# Substitutions in a minibinder against Streptomyces Lsr2

The target is the Lsr2 protein from Streptomyces.

Target sequence: MPTYDPTTEARAVRELKRQRAKLSADKDAVTAARDALQEAIVRHLRERNAPPGEVSDHTPYDRNHVGVIARNAGVKPLRVKGQPAEVPVYDPEVVAAALAELDRLTTDFTKAEERESKTHIALQAAATQHYLDNHASAQTLADASEFDRNTIMRWGREARKKAAAGAS

Starting binder sequence: MFFFAAFAPARTPEDAEEGAEALAAQIEEIKQAGDEDSPLLPFALRYYRATLRRYRKAKAKEQ

The predicted pose of the binder on its target:
Amino acid sequence: MPTYDPTTEARAVRELKRQRAKLSADKDAVTAARDALQEAIVRHLRERNAPPGEVSDHTPYDRNHVGVIARNAGVKPLRVKGQPAEVPVYDPEVVAAALAELDRLTTDFTKAEERESKTHIALQAAATQHYLDNHASAQTLADASEFDRNTIMRWGREARKKAAAGAS
Amino acid sequence: MFFFAAFAPARTPEDAEEGAEALAAQIEEIKQAGDEDSPLLPFALRYYRATLRRYRKAKAKEQ
Repeated sequence: MPTYDPTTEARAVRELKRQRAKLSADKDAVTAARDALQEAIVRHLRERNAPPGEVSDHTPYDRNHVGVIARNAGVKPLRVKGQPAEVPVYDPEVVAAALAELDRLTTDFTKAEERESKTHIALQAAATQHYLDNHASAQTLADASEFDRNTIMRWGREARKKAAAGAS
Repeated sequence: MFFFAAFAPARTPEDAEEGAEALAAQIEEIKQAGDEDSPLLPFALRYYRATLRRYRKAKAKEQ
């Protein structure tokens, strides 16, 4: 049906593949940052370096989520139903160092997620624009970007609808 | 401004309230654009909830 200029199509595919590779690298960086943060949460709770509430406050996770992370790693809870709560004595210097580490790791994780989100949005915009400009078929763009074909077509329809509304 | 930066400095009730307002505005913009598949939405919701927890805890410490 539609014919595509081979030079334009090849350039679009190459651009999208490069952007997808960058997005994949950013996803790997998010995973690494998440794992580092989770390991530190587990370590500080296992070693009783800081109260769980303080740990939670220095991460994006609520106290229940931090508790799940710890229990999944085999860390004993401070409170067990039917038993007196453990009341650790915290060293202020140890607490401060633990919370500073958690702040750094939370910042690293947050920045990695933000970078991934920006890369995703840029790739989405590029795939959508190539579709709107008829540089390649939806299937070719989907293969290069690793987005679903129907998703690219939906983005194209939404973009046309928005452009038509603005032109009124 | 990206909503992740609003989370990191929000330690006082004033900073946490400002951060929560920024995140709520970002969430509303995403929803009004009809972009339910945005990779920003689940991240923004997590940081918004985290910022609200900080606000409530900081307010409780004030008395």

All structures and binding effects described here are computed, and none has been measured.

## F43R

With F43R, predicted binding to the target rises. Position 43 lies in the binder's third helix, where phenylalanine rests against target E113. Arginine keeps that packing, forms salt bridges with target E113 and E116, and hydrogen-bonds to the E113 backbone and to S117. A long, positive side chain seems to suit this acidic patch better than a ring that leaves the charges unpaired. This mutant becomes the current lead.

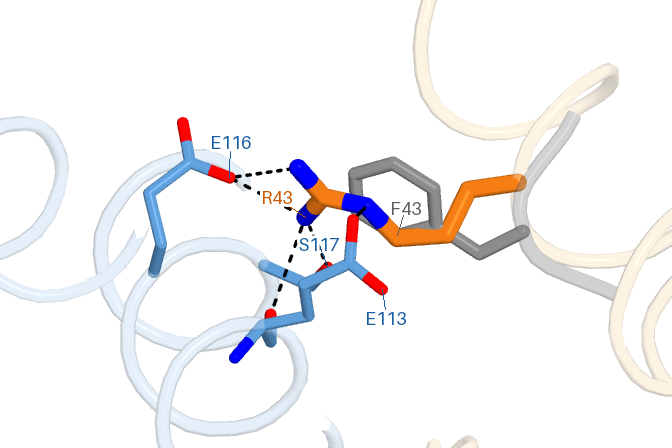
F43R, with the old side chain in gray, the new one in orange, and target E113, E116 and S117 in blue. In every panel, a dashed line is a polar contact in that particular model; the text goes by what most predictions agree on, which may be fewer bonds.

## R43E and R53M

If R43E and R53M were made, binding would probably be severely compromised. The mutant cannot be placed reliably on the target, so we have only the old contacts to reason from. Glutamate would bring a negative charge up to target E113 and E116, while methionine, further along helix 3, cannot make the hydrogen bond that binder R53 gives the target's Y61 backbone. Repulsion is a plausible cause, but the two effects are not separated. Neither substitution is kept.

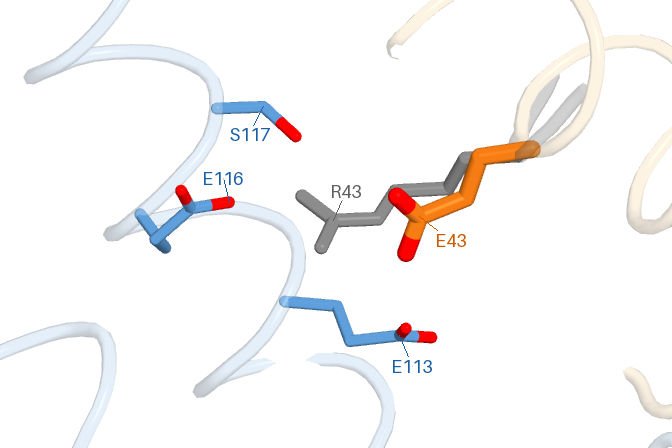
R43E laid onto the earlier design's pose, beside target E113, E116 and S117.

## F2Q and Y47F

Together, F2Q and Y47F are predicted to make the binder hold the target far more weakly. Again, no dependable bound arrangement emerges. In the current lead, F2 in the N-terminal loop lies against target K118, and Y47 in helix 3 packs with and hydrogen-bonds to target T110 and E113. The mutant gives up an aromatic ring at one site and a hydroxyl at the other, and either loss could matter. The current lead stands.

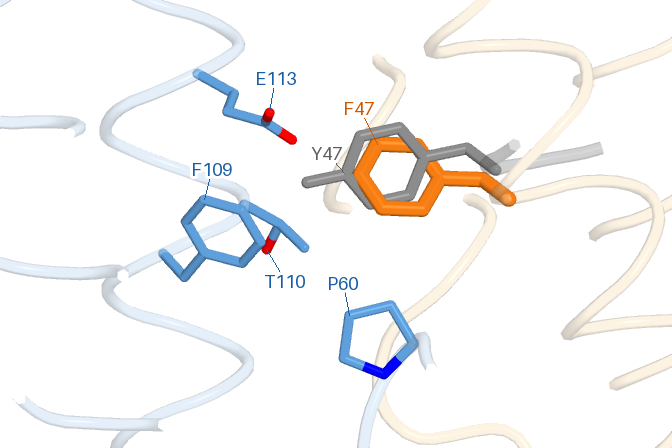
Y47F with target P60, F109, T110 and E113.

## R53Y

The R53Y mutant is expected to bind about as well as the current lead. Tyrosine loses the hydrogen bond to the target's Y61 backbone but settles against target S56, D62 and R63. The new packing may offset the lost polar contact, so arginine does not appear essential here. With nothing gained, binder R53 stays.

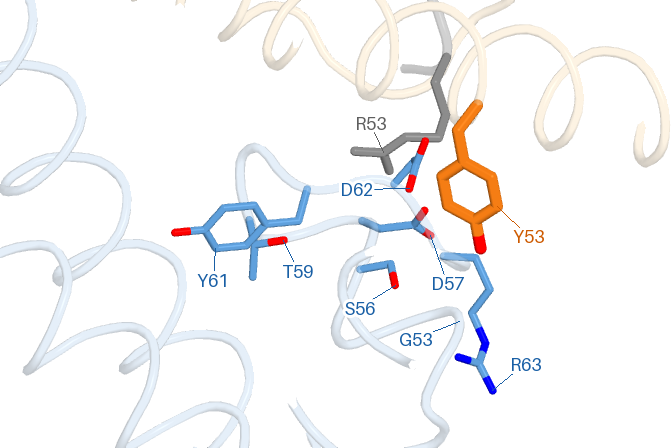
R53Y among target residues including S56, Y61, D62 and R63.

## L40E

According to the structural model, L40E leaves binding essentially unaffected. Near the start of helix 3, leucine touches target S117, H120 and I121, whereas glutamate retains only S117. One might expect a penalty for exchanging hydrophobic packing for a charge, so the contacts do not readily explain this tolerance. The current lead keeps L40.

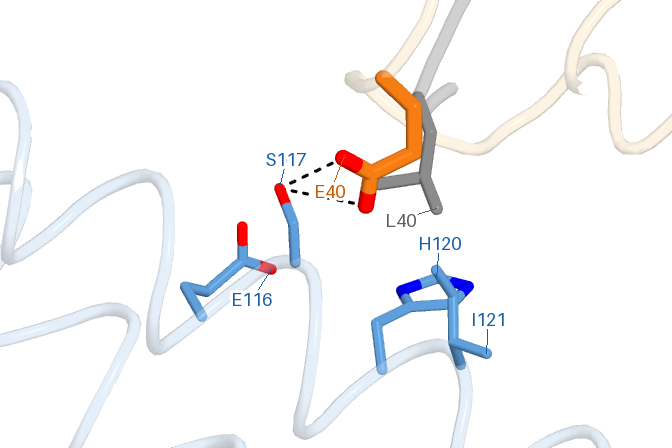
L40E with target E116, S117, H120 and I121.

## F3N and K57H

If I had to sum up the predicted effect of F3N with K57H in a word, it would be neutral. Binder F3, in the N-terminal loop, leans on target S117, and binder K57, late in helix 3, forms a salt bridge with target D57. Neither replacement keeps a lasting contact, although binder F2 picks up target I121. The lost interactions may be minor, or partly compensated. The pair is not carried forward.

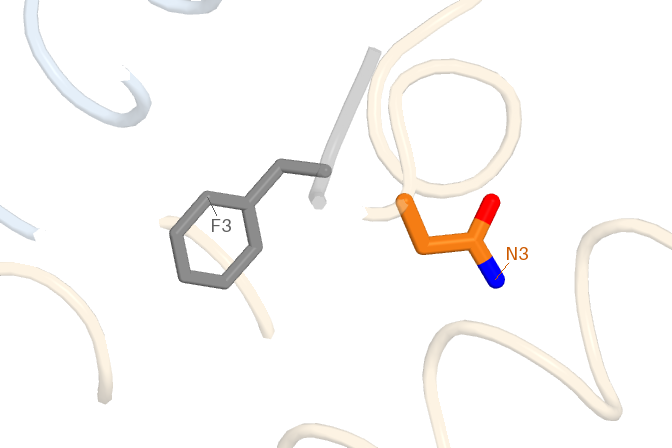
F3N, with the old binder laid onto the new pose and no target residue near enough to draw.

## A6P, P9Q and D15S

Given A6P, P9Q and D15S, computed binding goes up. Positions 6 and 9 are in helix 1 and position 15 is in helix 2. None of the new residues steadily touches the target, and the contact between binder P9 and target D103 disappears.

Nearby, binder F4 gains packing with target T110 and E113 while losing its backbone hydrogen bond to E114. Proline restricts the backbone, so moving one might reseat helix 1, but that is conjecture and no single substitution can take the credit. All three pass into the current lead.

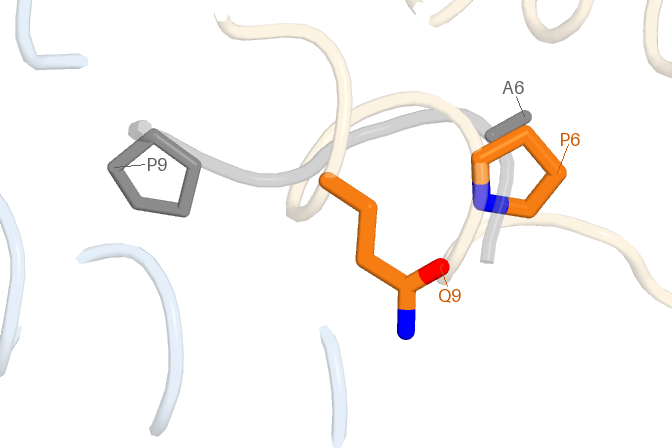
P9Q and A6P, with the old binder laid onto the new pose and no target residue close enough to show.

## A20I

If A20I were made, binding would be expected to stay much the same. This helix 2 position makes no persistent target contact as either alanine or isoleucine, so the extra bulk presumably has little bearing on the interface. Binder A20 is retained.

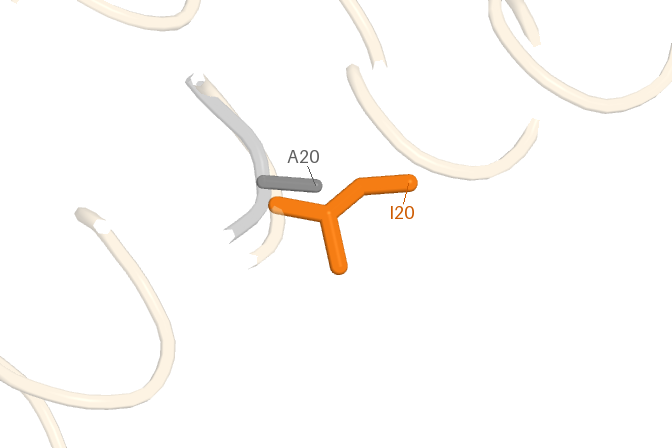
A20I, with no target residue within drawing distance.

## F2V, R43P and R46Y

The combination of F2V, R43P and R46Y makes modelled binding much worse. The mutant has no trustworthy placement on the target. In the current lead, F2 touches target E114, R43 pairs with target E113 and E116, and R46, a helical turn away, also pairs with E113. The substitutions shrink the first side chain, remove both positive charges and put a proline where it could distort helix 3. Any of these could contribute, and none is adopted.

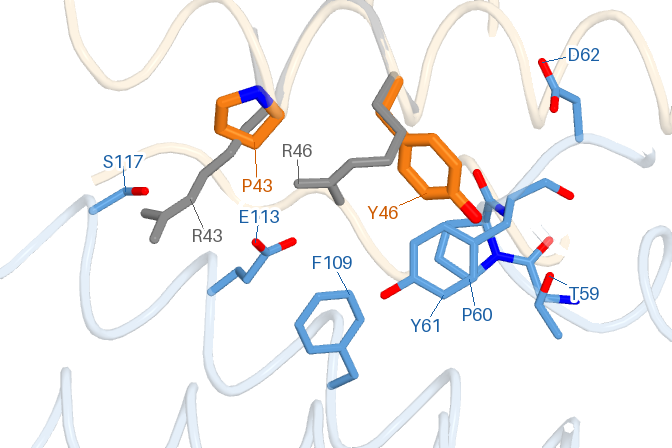
R46Y and R43P laid onto the earlier design's pose, with target residues including P60, Y61, F109 and E113.

## F2S and R43F

With F2S and R43F, the binder is predicted to be far looser than the current lead. Serine replaces the packing of binder F2 against target E114 with a hydrogen bond. Phenylalanine at 43 still lies against target E113, but the salt bridges to E113 and E116 and the hydrogen bond to S117 are gone. Since F43R helped on its own, reversing it probably explains some of the drop, though F2S may add to it. The current lead is unchanged.

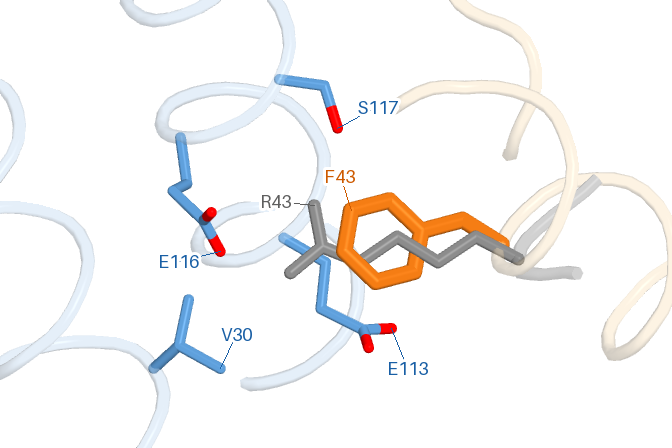
R43F with target V30, E113, E116 and S117.

## F4N

In the structural model, F4N decreases binding. The phenylalanine in helix 1 spreads across target T110, E113 and E114. Asparagine reaches only T110, where it also hydrogen-bonds to the backbone, and binder F7 loses touch with target T106. The new polar contact apparently cannot replace the broad surface of a ring, so F4 stays.

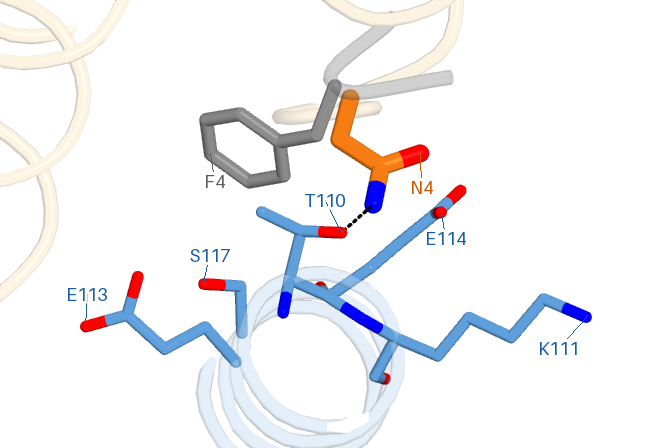
F4N with target T110, K111, E113, E114 and S117.

## Q9H, A33G and A50R

In a word, the prediction for Q9H, A33G and A50R together is worse. Position 9 remains out of steady contact, and A33G in helix 2 removes a glancing touch with target K162. In helix 3, arginine at 50 keeps alanine's contact with target P60 and adds hydrogen bonds to target S56 and a salt bridge with D57.

Those gains do not explain a decline. Arginine may be awkward to accommodate, or glycine may destabilize helix 2, but this mutant cannot tell us which substitution is responsible. All three are dropped.

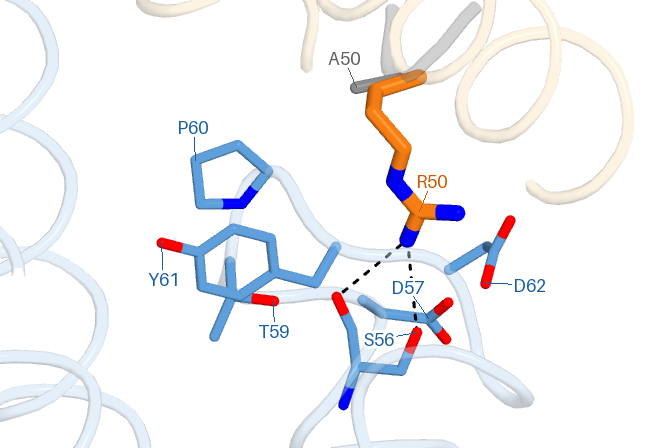
A50R with target residues including S56, D57 and P60.

## R54Q

Predicted binding stays level with R54Q. In the current lead this helix 3 arginine only grazes target D57 and H58, and glutamine just brushes D57. There seems to be little interaction to lose, despite the nearby negative charge. Binder R54 remains.

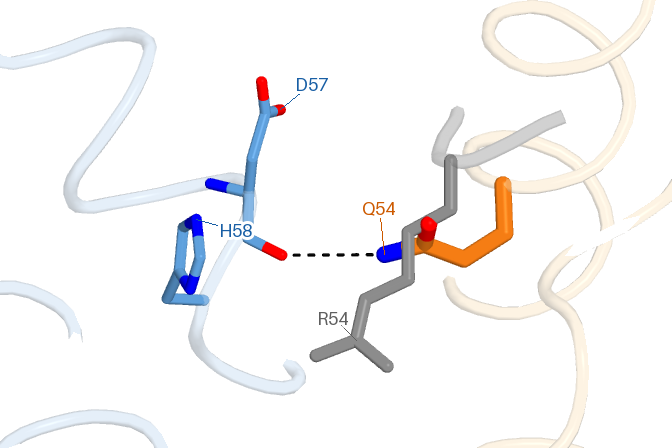
R54Q beside target D57 and H58.

## F4Y

Were F4Y made, binding would be expected to change little. Tyrosine preserves the ring's contacts with target T110, E113 and E114 and adds a hydrogen bond to S117. Taken with F4N, this suggests that aromatic coverage is what counts at binder position 4, and that an extra hydrogen bond buys little. The current lead keeps phenylalanine.

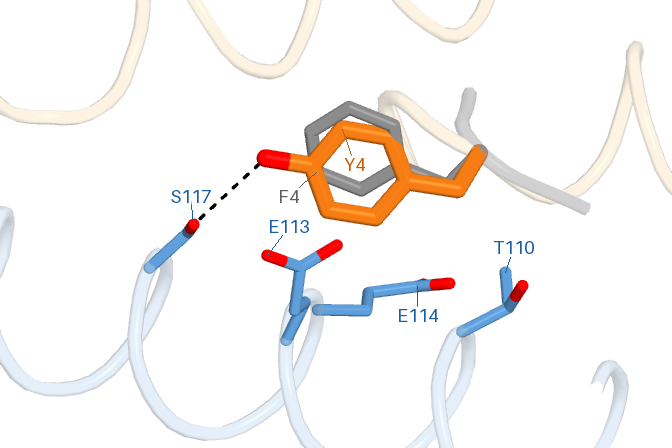
F4Y with target T110, E113, E114 and S117.

## F7I

F7I is computed to make the binder hold the target less well. From helix 1, phenylalanine rests on both target P60 and T106, spanning a loop and a helix. Isoleucine only skims these and T59. Hydrophobicity alone seems insufficient, probably because the shorter, branched side chain lacks the ring's reach. Binder F7 is kept.

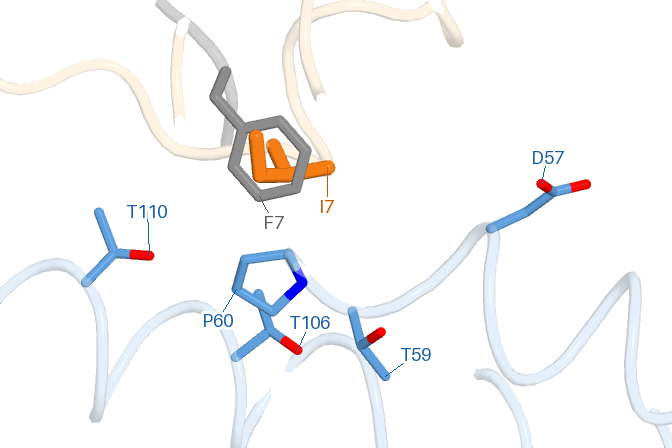
F7I with target residues including T59, P60 and T106.

## P13V and T51Y

The mutant carrying P13V and T51Y is predicted to be tighter than the current lead. Neither position 13 in helix 2 nor position 51 in helix 3 holds a target contact before or after. Elsewhere, binder F4 and A5 gain backbone hydrogen bonds to target E114, A5 meets target K111, and F4 leaves target T110. An adjustment within the binder may reposition helix 1, though the contacts reveal neither how nor which substitution matters. Both are carried forward.

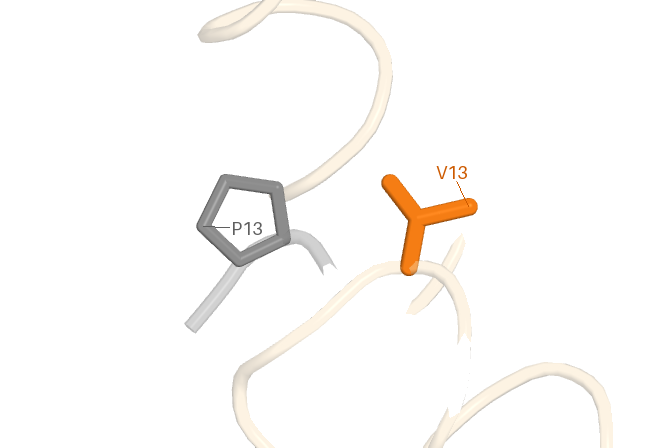
P13V, with no target residue near enough to appear.

## The resulting design

The best design overall combines A6P, P9Q, P13V, D15S, F43R and T51Y. It is predicted to bind far better than the starting binder, and its interface is modelled with confidence.

Final binder sequence: MFFFAPFAQARTVESAEEGAEALAAQIEEIKQAGDEDSPLLPRALRYYRAYLRRYRKAKAKEQ

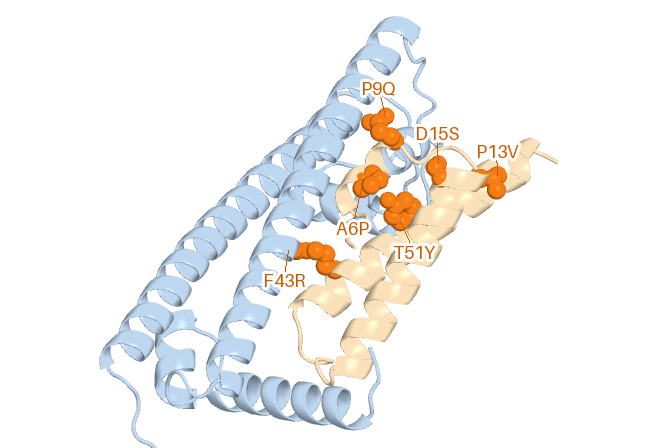
The whole final complex, with the target in pale blue, the binder in pale orange and side chains that differ from the start as orange spheres.

## What this target wants from a binder

The predictions most clearly favor arginine at binder position 43, facing target E113 and E116, and aromatic rings in helix 1. Position 4 accepts phenylalanine or tyrosine against target E113 and E114, while position 7 prefers phenylalanine to isoleucine between target P60 and T106.

Binder F2, R46, Y47 and A50 are sensible to preserve, supplying aromatic packing, a salt bridge, a hydrogen-bonding ring and a small contact with target P60, respectively. Each was changed only in combination, so its individual importance is uncertain. Binder positions 3, 40, 53, 54 and 57 appear more forgiving, and grouped substitutions away from the contact surface can improve predicted binding.

The predictions argue against shrinking the rings at binder positions 4 and 7, and against combinations that strip positive charge from the face meeting target E113. They also give no reason to pursue extra hydrogen bonds at the expense of broad packing.